The target is an HTH gntR-type domain-containing protein.

Target sequence: MIEYRIDKRSGVATYMQIIQQTRQALRLGLLVPGDRLPTAREVVEATAVNPNTVLKAYRELEREGLVEAKRGLGTFVRRSLATAQTAPGSPLRLELAAWMDRAHHAGLSREDVDALYGDVREERYPTGEGQF

Starting binder: PTLEDVLERLRRAGNDEPAERMDAFIRQMNLSEREIAAYARLADRYLRRNGGTLTEAQADEVNQRFAEILRSGDLEAVFAQ

Modelled complex:
């Protein structure tokens, strides 16, 4: 089951953090159609966020067609955002894992990896180029 | 007062949004039958103090207050009032 991690000091609204983490899990195939989200009660107990914040996030996910509340049963994933290329075990994921193993052995810190990845990502997927 | 009585009064006042927020809270917080009864009592108290209706902000306030009661374990205090 997904576990939300809320940073109240970030510049991202709490309800948006819940939405973004859910979307990320859907893109990575970590949440699949039929999976149950934690109840709002479980999220509030784990993170101490305002229940209205959790309800707002879940309503937005439902409006987007990603999840569905089933009365008395919970909230369930309705639609995937995953592609075959981002799923666990895909060739691209295995290549990235192998690269990260090499980076770790070369002594790169987490921040070094983030910086290098971000630079290469911007090179290959430049912001604003060719407006897609 | 029952939960249905409270929700019906809100809907008769011509604004479904507060009632929808309360219904979503009950579903998403998976309240027990006893907890729903306490929630209805708290909500009714707010209704009476606000002329028989609630704004969206007031419904959110009921939800936040009830979540605090659940965390403190002070459910029975709601029935005592």

Every structure and binding outcome here comes from computation, not experiment.

Problem: Binder swaps E35R+Q64T fall in helices 3 and 4. The starting design has no reliable modelled position on the target, so neither old residue has assignable contacts. How should this mutant rank against the start in predicted binding?

Solution: Below it. The mutant cannot be placed reliably either, so contacts offer no explanation.

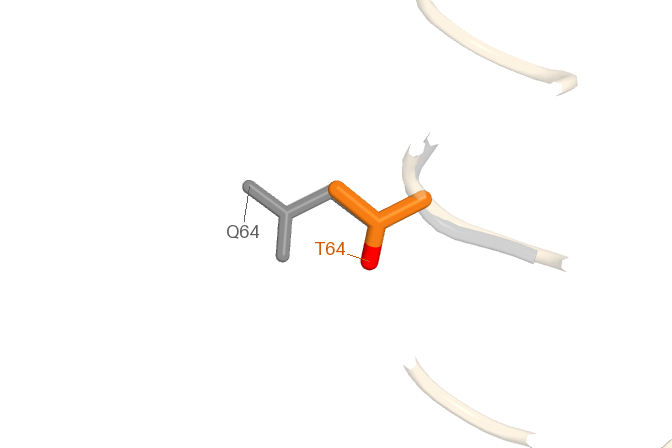
Q64T, with the old binder overlaid on the new pose: old side chains are gray, new ones orange and target residues blue, though none is near enough to appear here. Here and below, any dashes link polar atoms that lie close in one sampled model; the discussion ignores those that don't recur across predictions.

Problem: E20L+N63A removes two polar side chains, with unknown contacts, from binder helices 2 and 4. Is it a help, a hindrance or neither?

Solution: A predicted hindrance. The binder's position remains uncertain, as does the cause.

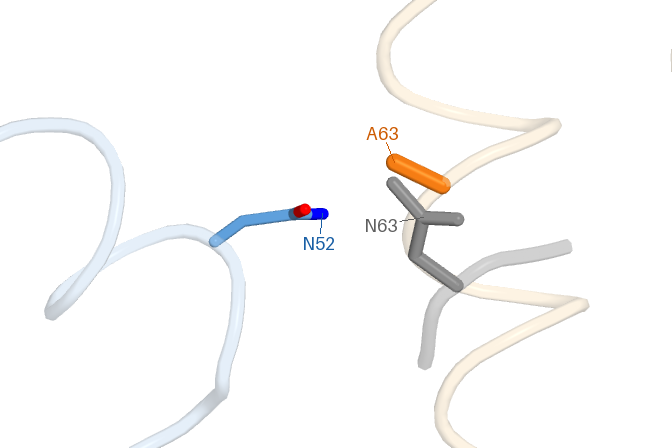
N63A beside target N52.

Problem: N63K+L70K puts two lysines in binder helix 4, again where contacts are unknown. Does the mutant hold the target as well as the start?

Solution: No, it is predicted to hold less well. No dependable binding arrangement emerges to show why.

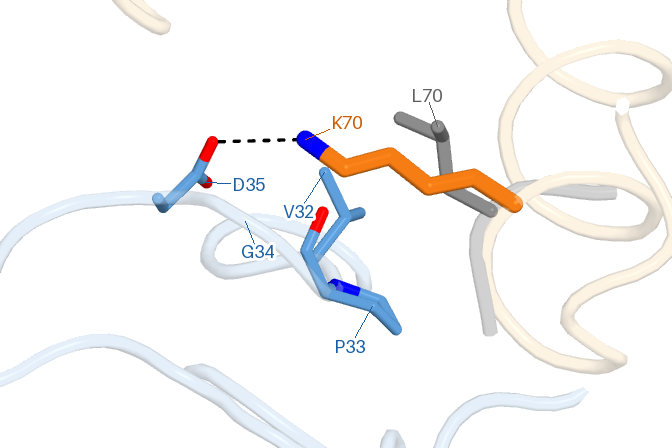
L70K near target V32, P33, G34 and D35, with the old binder overlaid on the new pose.

Problem: F25M+D60S replaces an aromatic ring in binder helix 2 and an acid in helix 4, neither with established partners. Where should it rank?

Solution: Below the start in predicted binding. With placement still unresolved, neither swap can be blamed.

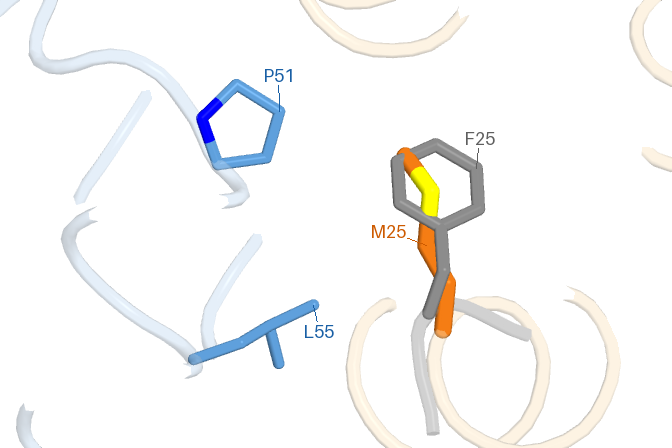
F25M near target P51 and L55.

Problem: L42F+D60N enlarges a hydrophobic residue in binder helix 3 and neutralizes the helix 4 acid. Neither has known contacts. What is your verdict?

Solution: A large predicted help, and this mutant becomes the current lead. The binder now has a credible position, with N60 resting against target N52 and hydrogen-bonding to it through the binder's backbone. F42 makes no consistent target contact, though it might stabilize the binder's fold. The credit cannot be divided.

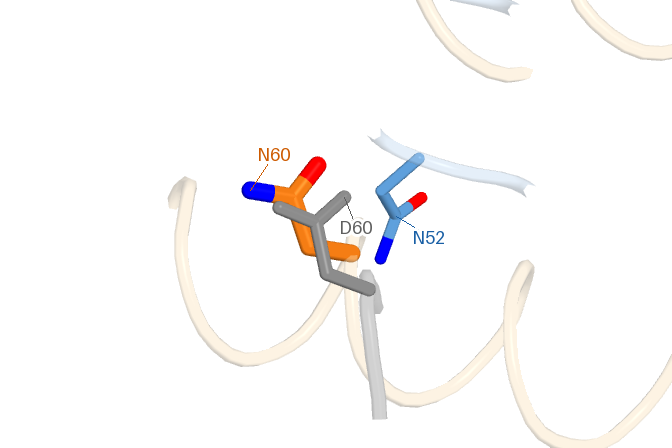
D60N beside target N52.

Problem: In the current lead, D23 in helix 2 has no regular target partner, while A67 in helix 4 sits against target P51. Does D23E+A67S hold on as well?

Solution: No, its predicted hold is far weaker, and its placement becomes uncertain. A polar serine may suit the nonpolar proline ring poorly, but D23E could also contribute.

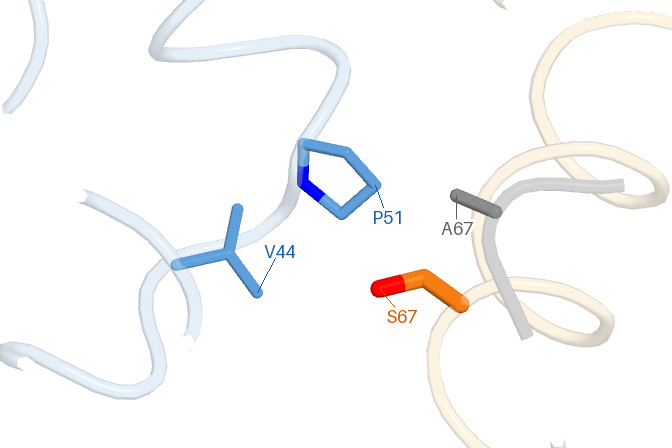
A67S near target V44 and P51.

Problem: Binder M29, ending helix 2, touches target A40, R41 and L55, and its backbone hydrogen-bonds to R41. Binder N30, in the following loop, touches target T39 and hydrogen-bonds to the backbone of target G72. How should M29R+N30Y rank?

Solution: Far below the current lead in predicted binding, with no trustworthy placement. Arginine would bring positive charge beside target R41, and tyrosine may be too bulky to reproduce asparagine's hydrogen bond.

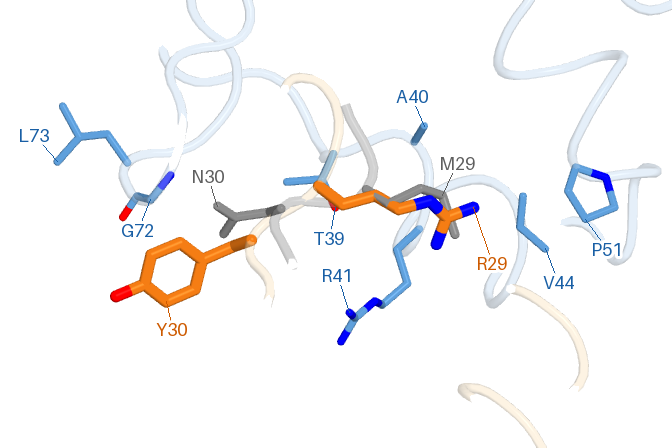
M29R+N30Y overlaid on the earlier pose, near target T39, A40, R41, V44, P51, G72 and L73.

Problem: D23W+N60Y installs aromatic rings at binder D23, which lacks a target partner, and N60, which meets target N52. Help, hindrance or neither?

Solution: A large predicted hindrance, leaving the binder without a settled position. Tyrosine may crowd target N52, although tryptophan's effect cannot be separated out.

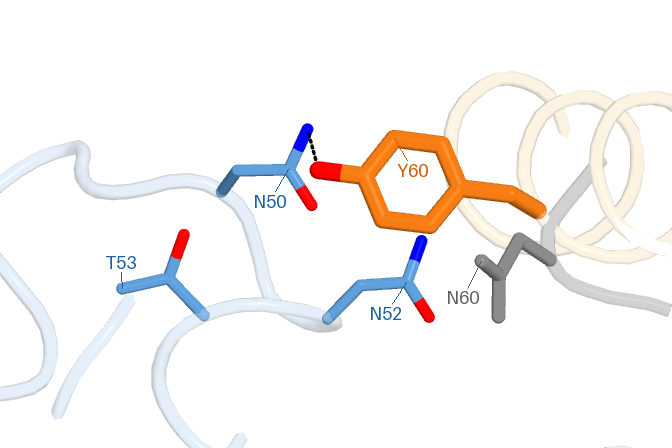
N60Y near target N50, N52 and T53.

Problem: Binder Q28 in helix 2 touches target L55 and Y58, hydrogen-bonds to E62 and shares a backbone-to-backbone hydrogen bond with A40. Binder I36 in helix 3 has no lasting target contact. Does Q28F+I36E hold on as well?

Solution: Yes, and it is predicted to hold better, so both swaps join the current lead. F28 keeps the backbone bond and lies against target L55, Y58, R59, E62, A69 and T75. E36 forms a salt bridge with target R71. Binder E17 and E20 gain salt bridges to target R59, while binder I26 and R27 lose packing against R71, and R27 loses its hydrogen bond to target A69's backbone. The ring probably fills the hollow between the target's helix and strands more fully, but the new charge pairs could matter as much.

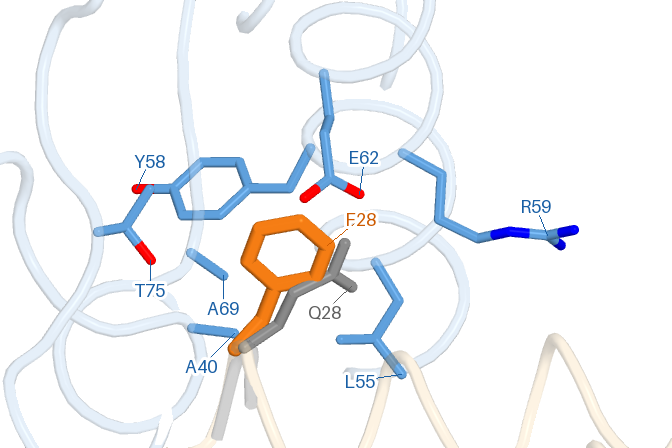
Q28F among target A40, L55, Y58, R59, E62, A69 and T75.

Problem: Binder F25 in helix 2 leans on target L55, and binder N60 still meets target N52. Where should F25M+N60H rank?

Solution: Far below the current lead in predicted binding, and it cannot be placed with confidence. Flexible methionine may cover L55 less well, or histidine's ring may fit poorly beside N52. Both F25M mutants so far fare worse, but each also changes position 60.

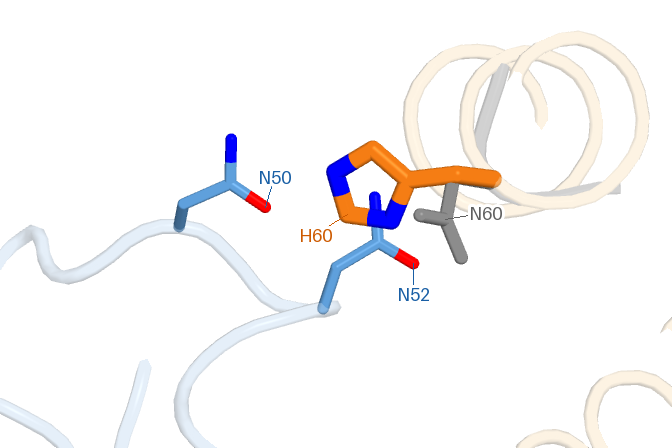
N60H overlaid on the earlier pose, near target N50 and N52.

Problem: In binder helix 2, E17 forms a salt bridge with target R59, and I26 only grazes target R71. What is your verdict on E17W+I26Y?

Solution: Neither help nor hindrance, as predicted, so the current lead stays. Y26 lies along R71 and hydrogen-bonds to it, while W17 finds no regular partner. Binder E20 also loses its bridge to R59, which binder R21 now touches. Binder F28 trades target L55 and R59 for V67. Gains and losses plausibly cancel.

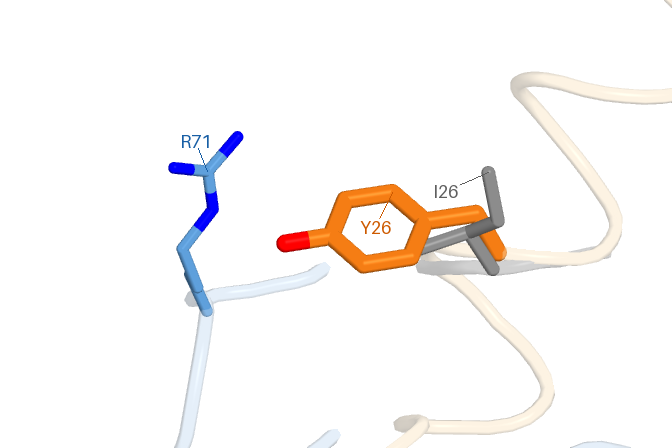
I26Y beside target R71.

Problem: F28L+N60D shrinks the binder ring that spans target L55, Y58, R59, E62, A69 and T75, and restores an acid beside target N52. Does the mutant hold on as well?

Solution: No, predicted binding is far weaker and the binder's position becomes unclear. Leucine offers neither phenylalanine's broad face nor the earlier glutamine's hydrogen bond to target E62. That may explain the loss, though this pair alone cannot exclude N60D.

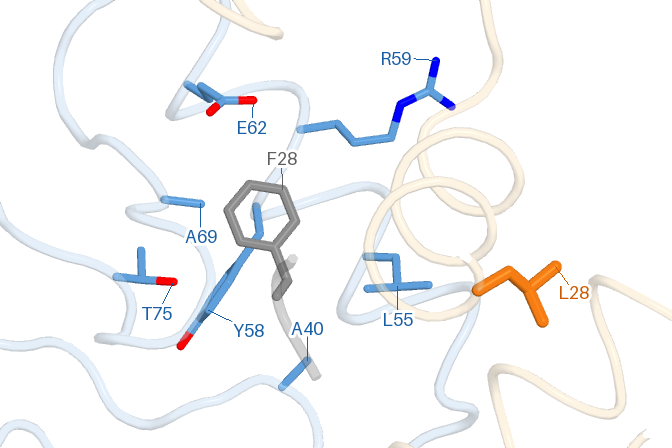
F28L overlaid on the earlier pose, among target A40, L55, Y58, R59, E62, A69 and T75.

Problem: F28W+A67W enlarges both the binder ring beside target Y58 and the alanine against target P51. How should it rank?

Solution: About level with the current lead in predicted binding, and it is not kept. W28 retains the backbone bond to target A40, loses R59 and adds V67 and E68. Binder W67 touches target R41, V44 and E45 as well as P51. Both sites appear to have room, but touching more residues need not improve a design.

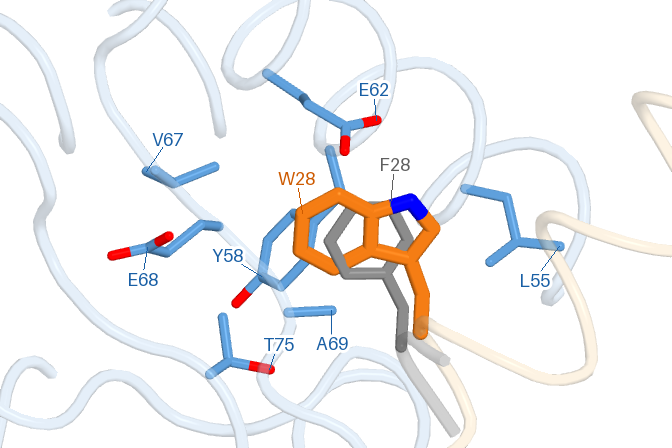
F28W among target L55, Y58, E62, V67, E68, A69 and T75.

Problem: Binder N15, in a loop, and P18, early in helix 2, have no persistent target contacts. Is N15Q+P18I a help, a hindrance or neither?

Solution: A predicted help, and both swaps enter the current lead. Neither new residue engages the target consistently, so contacts do not explain the gain. An effect on the shape of helix 2 is one possibility.

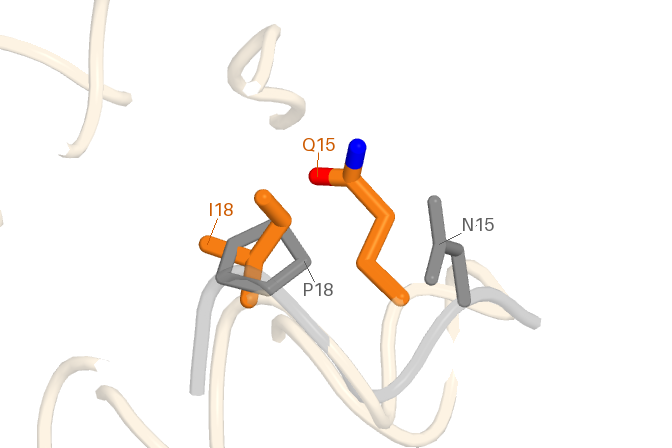
N15Q+P18I, with no target residue near enough to be drawn.

Problem: Binder E20 in helix 2 now just brushes target R59, while E35 in helix 3 forms a salt bridge with target R41. Does E20R+E35V hold on as well?

Solution: No, it is predicted to hold far less well, with no dependable placement. Valine cannot pair with R41, and arginine at binder position 20 may repel R59. Both changes plausibly spoil the charge match.

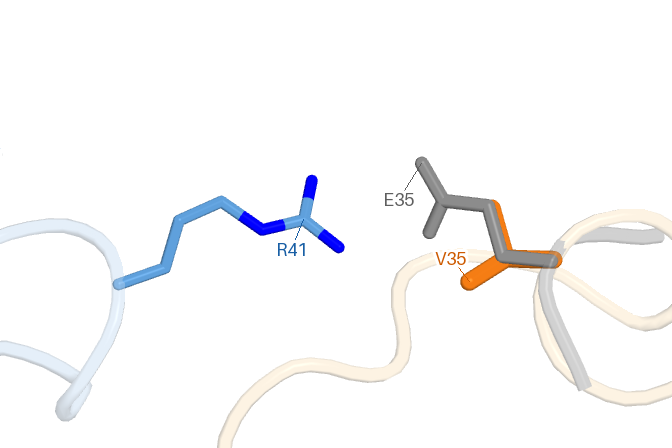
E35V overlaid on the earlier pose, beside target R41.

Problem: I18L+N60D alters binder I18, which has no regular target partner, and N60, which touches and hydrogen-bonds to target N52. Where should it rank?

Solution: About level in predicted binding, so the current lead stands. L18 also lacks a partner, and D60 preserves both interactions with N52. Binder N63 gains a hydrogen bond to N52, and binder Q64 gains packing against target N50. Aspartate's tolerance here suggests that F28L caused the earlier F28L+N60D loss, and cautions against crediting D60N alone for the first gain.

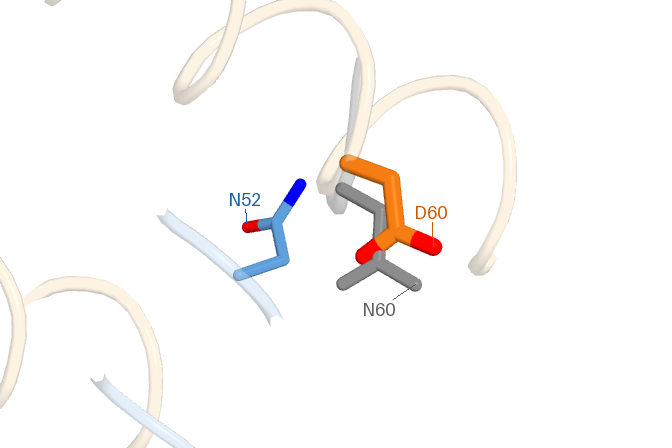
N60D beside target N52.

The best design overall carries N15Q+P18I+Q28F+I36E+L42F+D60N. It ranks far above the start in predicted binding, with a confidently modelled interface.

Final binder: PTLEDVLERLRRAGQDEIAERMDAFIRFMNLSEREEAAYARFADRYLRRNGGTLTEAQANEVNQRFAEILRSGDLEAVFAQ

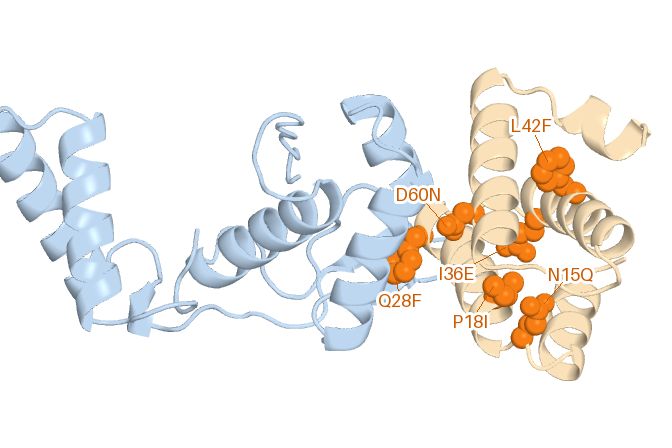
The final complex, with the target pale blue, the binder pale orange and side chains changed from the start as orange spheres.

The predictions favor an interface centered on binder helix 2. Position 28 suits a broad aromatic side chain, phenylalanine or tryptophan, against target L55, Y58 and the neighboring strands. Hydrophobic binder F25 and M29 flank it, touching target L55 and A40/R41 respectively. The backbones of binder residues 28 and 29 hydrogen-bond to target A40 and R41, and binder N30 rests on target T39.

Around this patch, the predictions favor complementary charges. Binder E35, E36 and E17 pair with target R41, R71 and R59, though the last bridge appears replaceable, and binder R27 pairs with target E62. In binder helix 4, asparagine or aspartate at 60 suits target N52, Q64 hydrogen-bonds to target N50, and alanine or tryptophan at 67 covers target P51.

The predictions argue against leucine at binder position 28, rings at 60, serine at 67, losing F25 or E35, and adding positive charge beside the target's arginines. Since every mutant combines swaps, each of these single-position preferences remains an inference.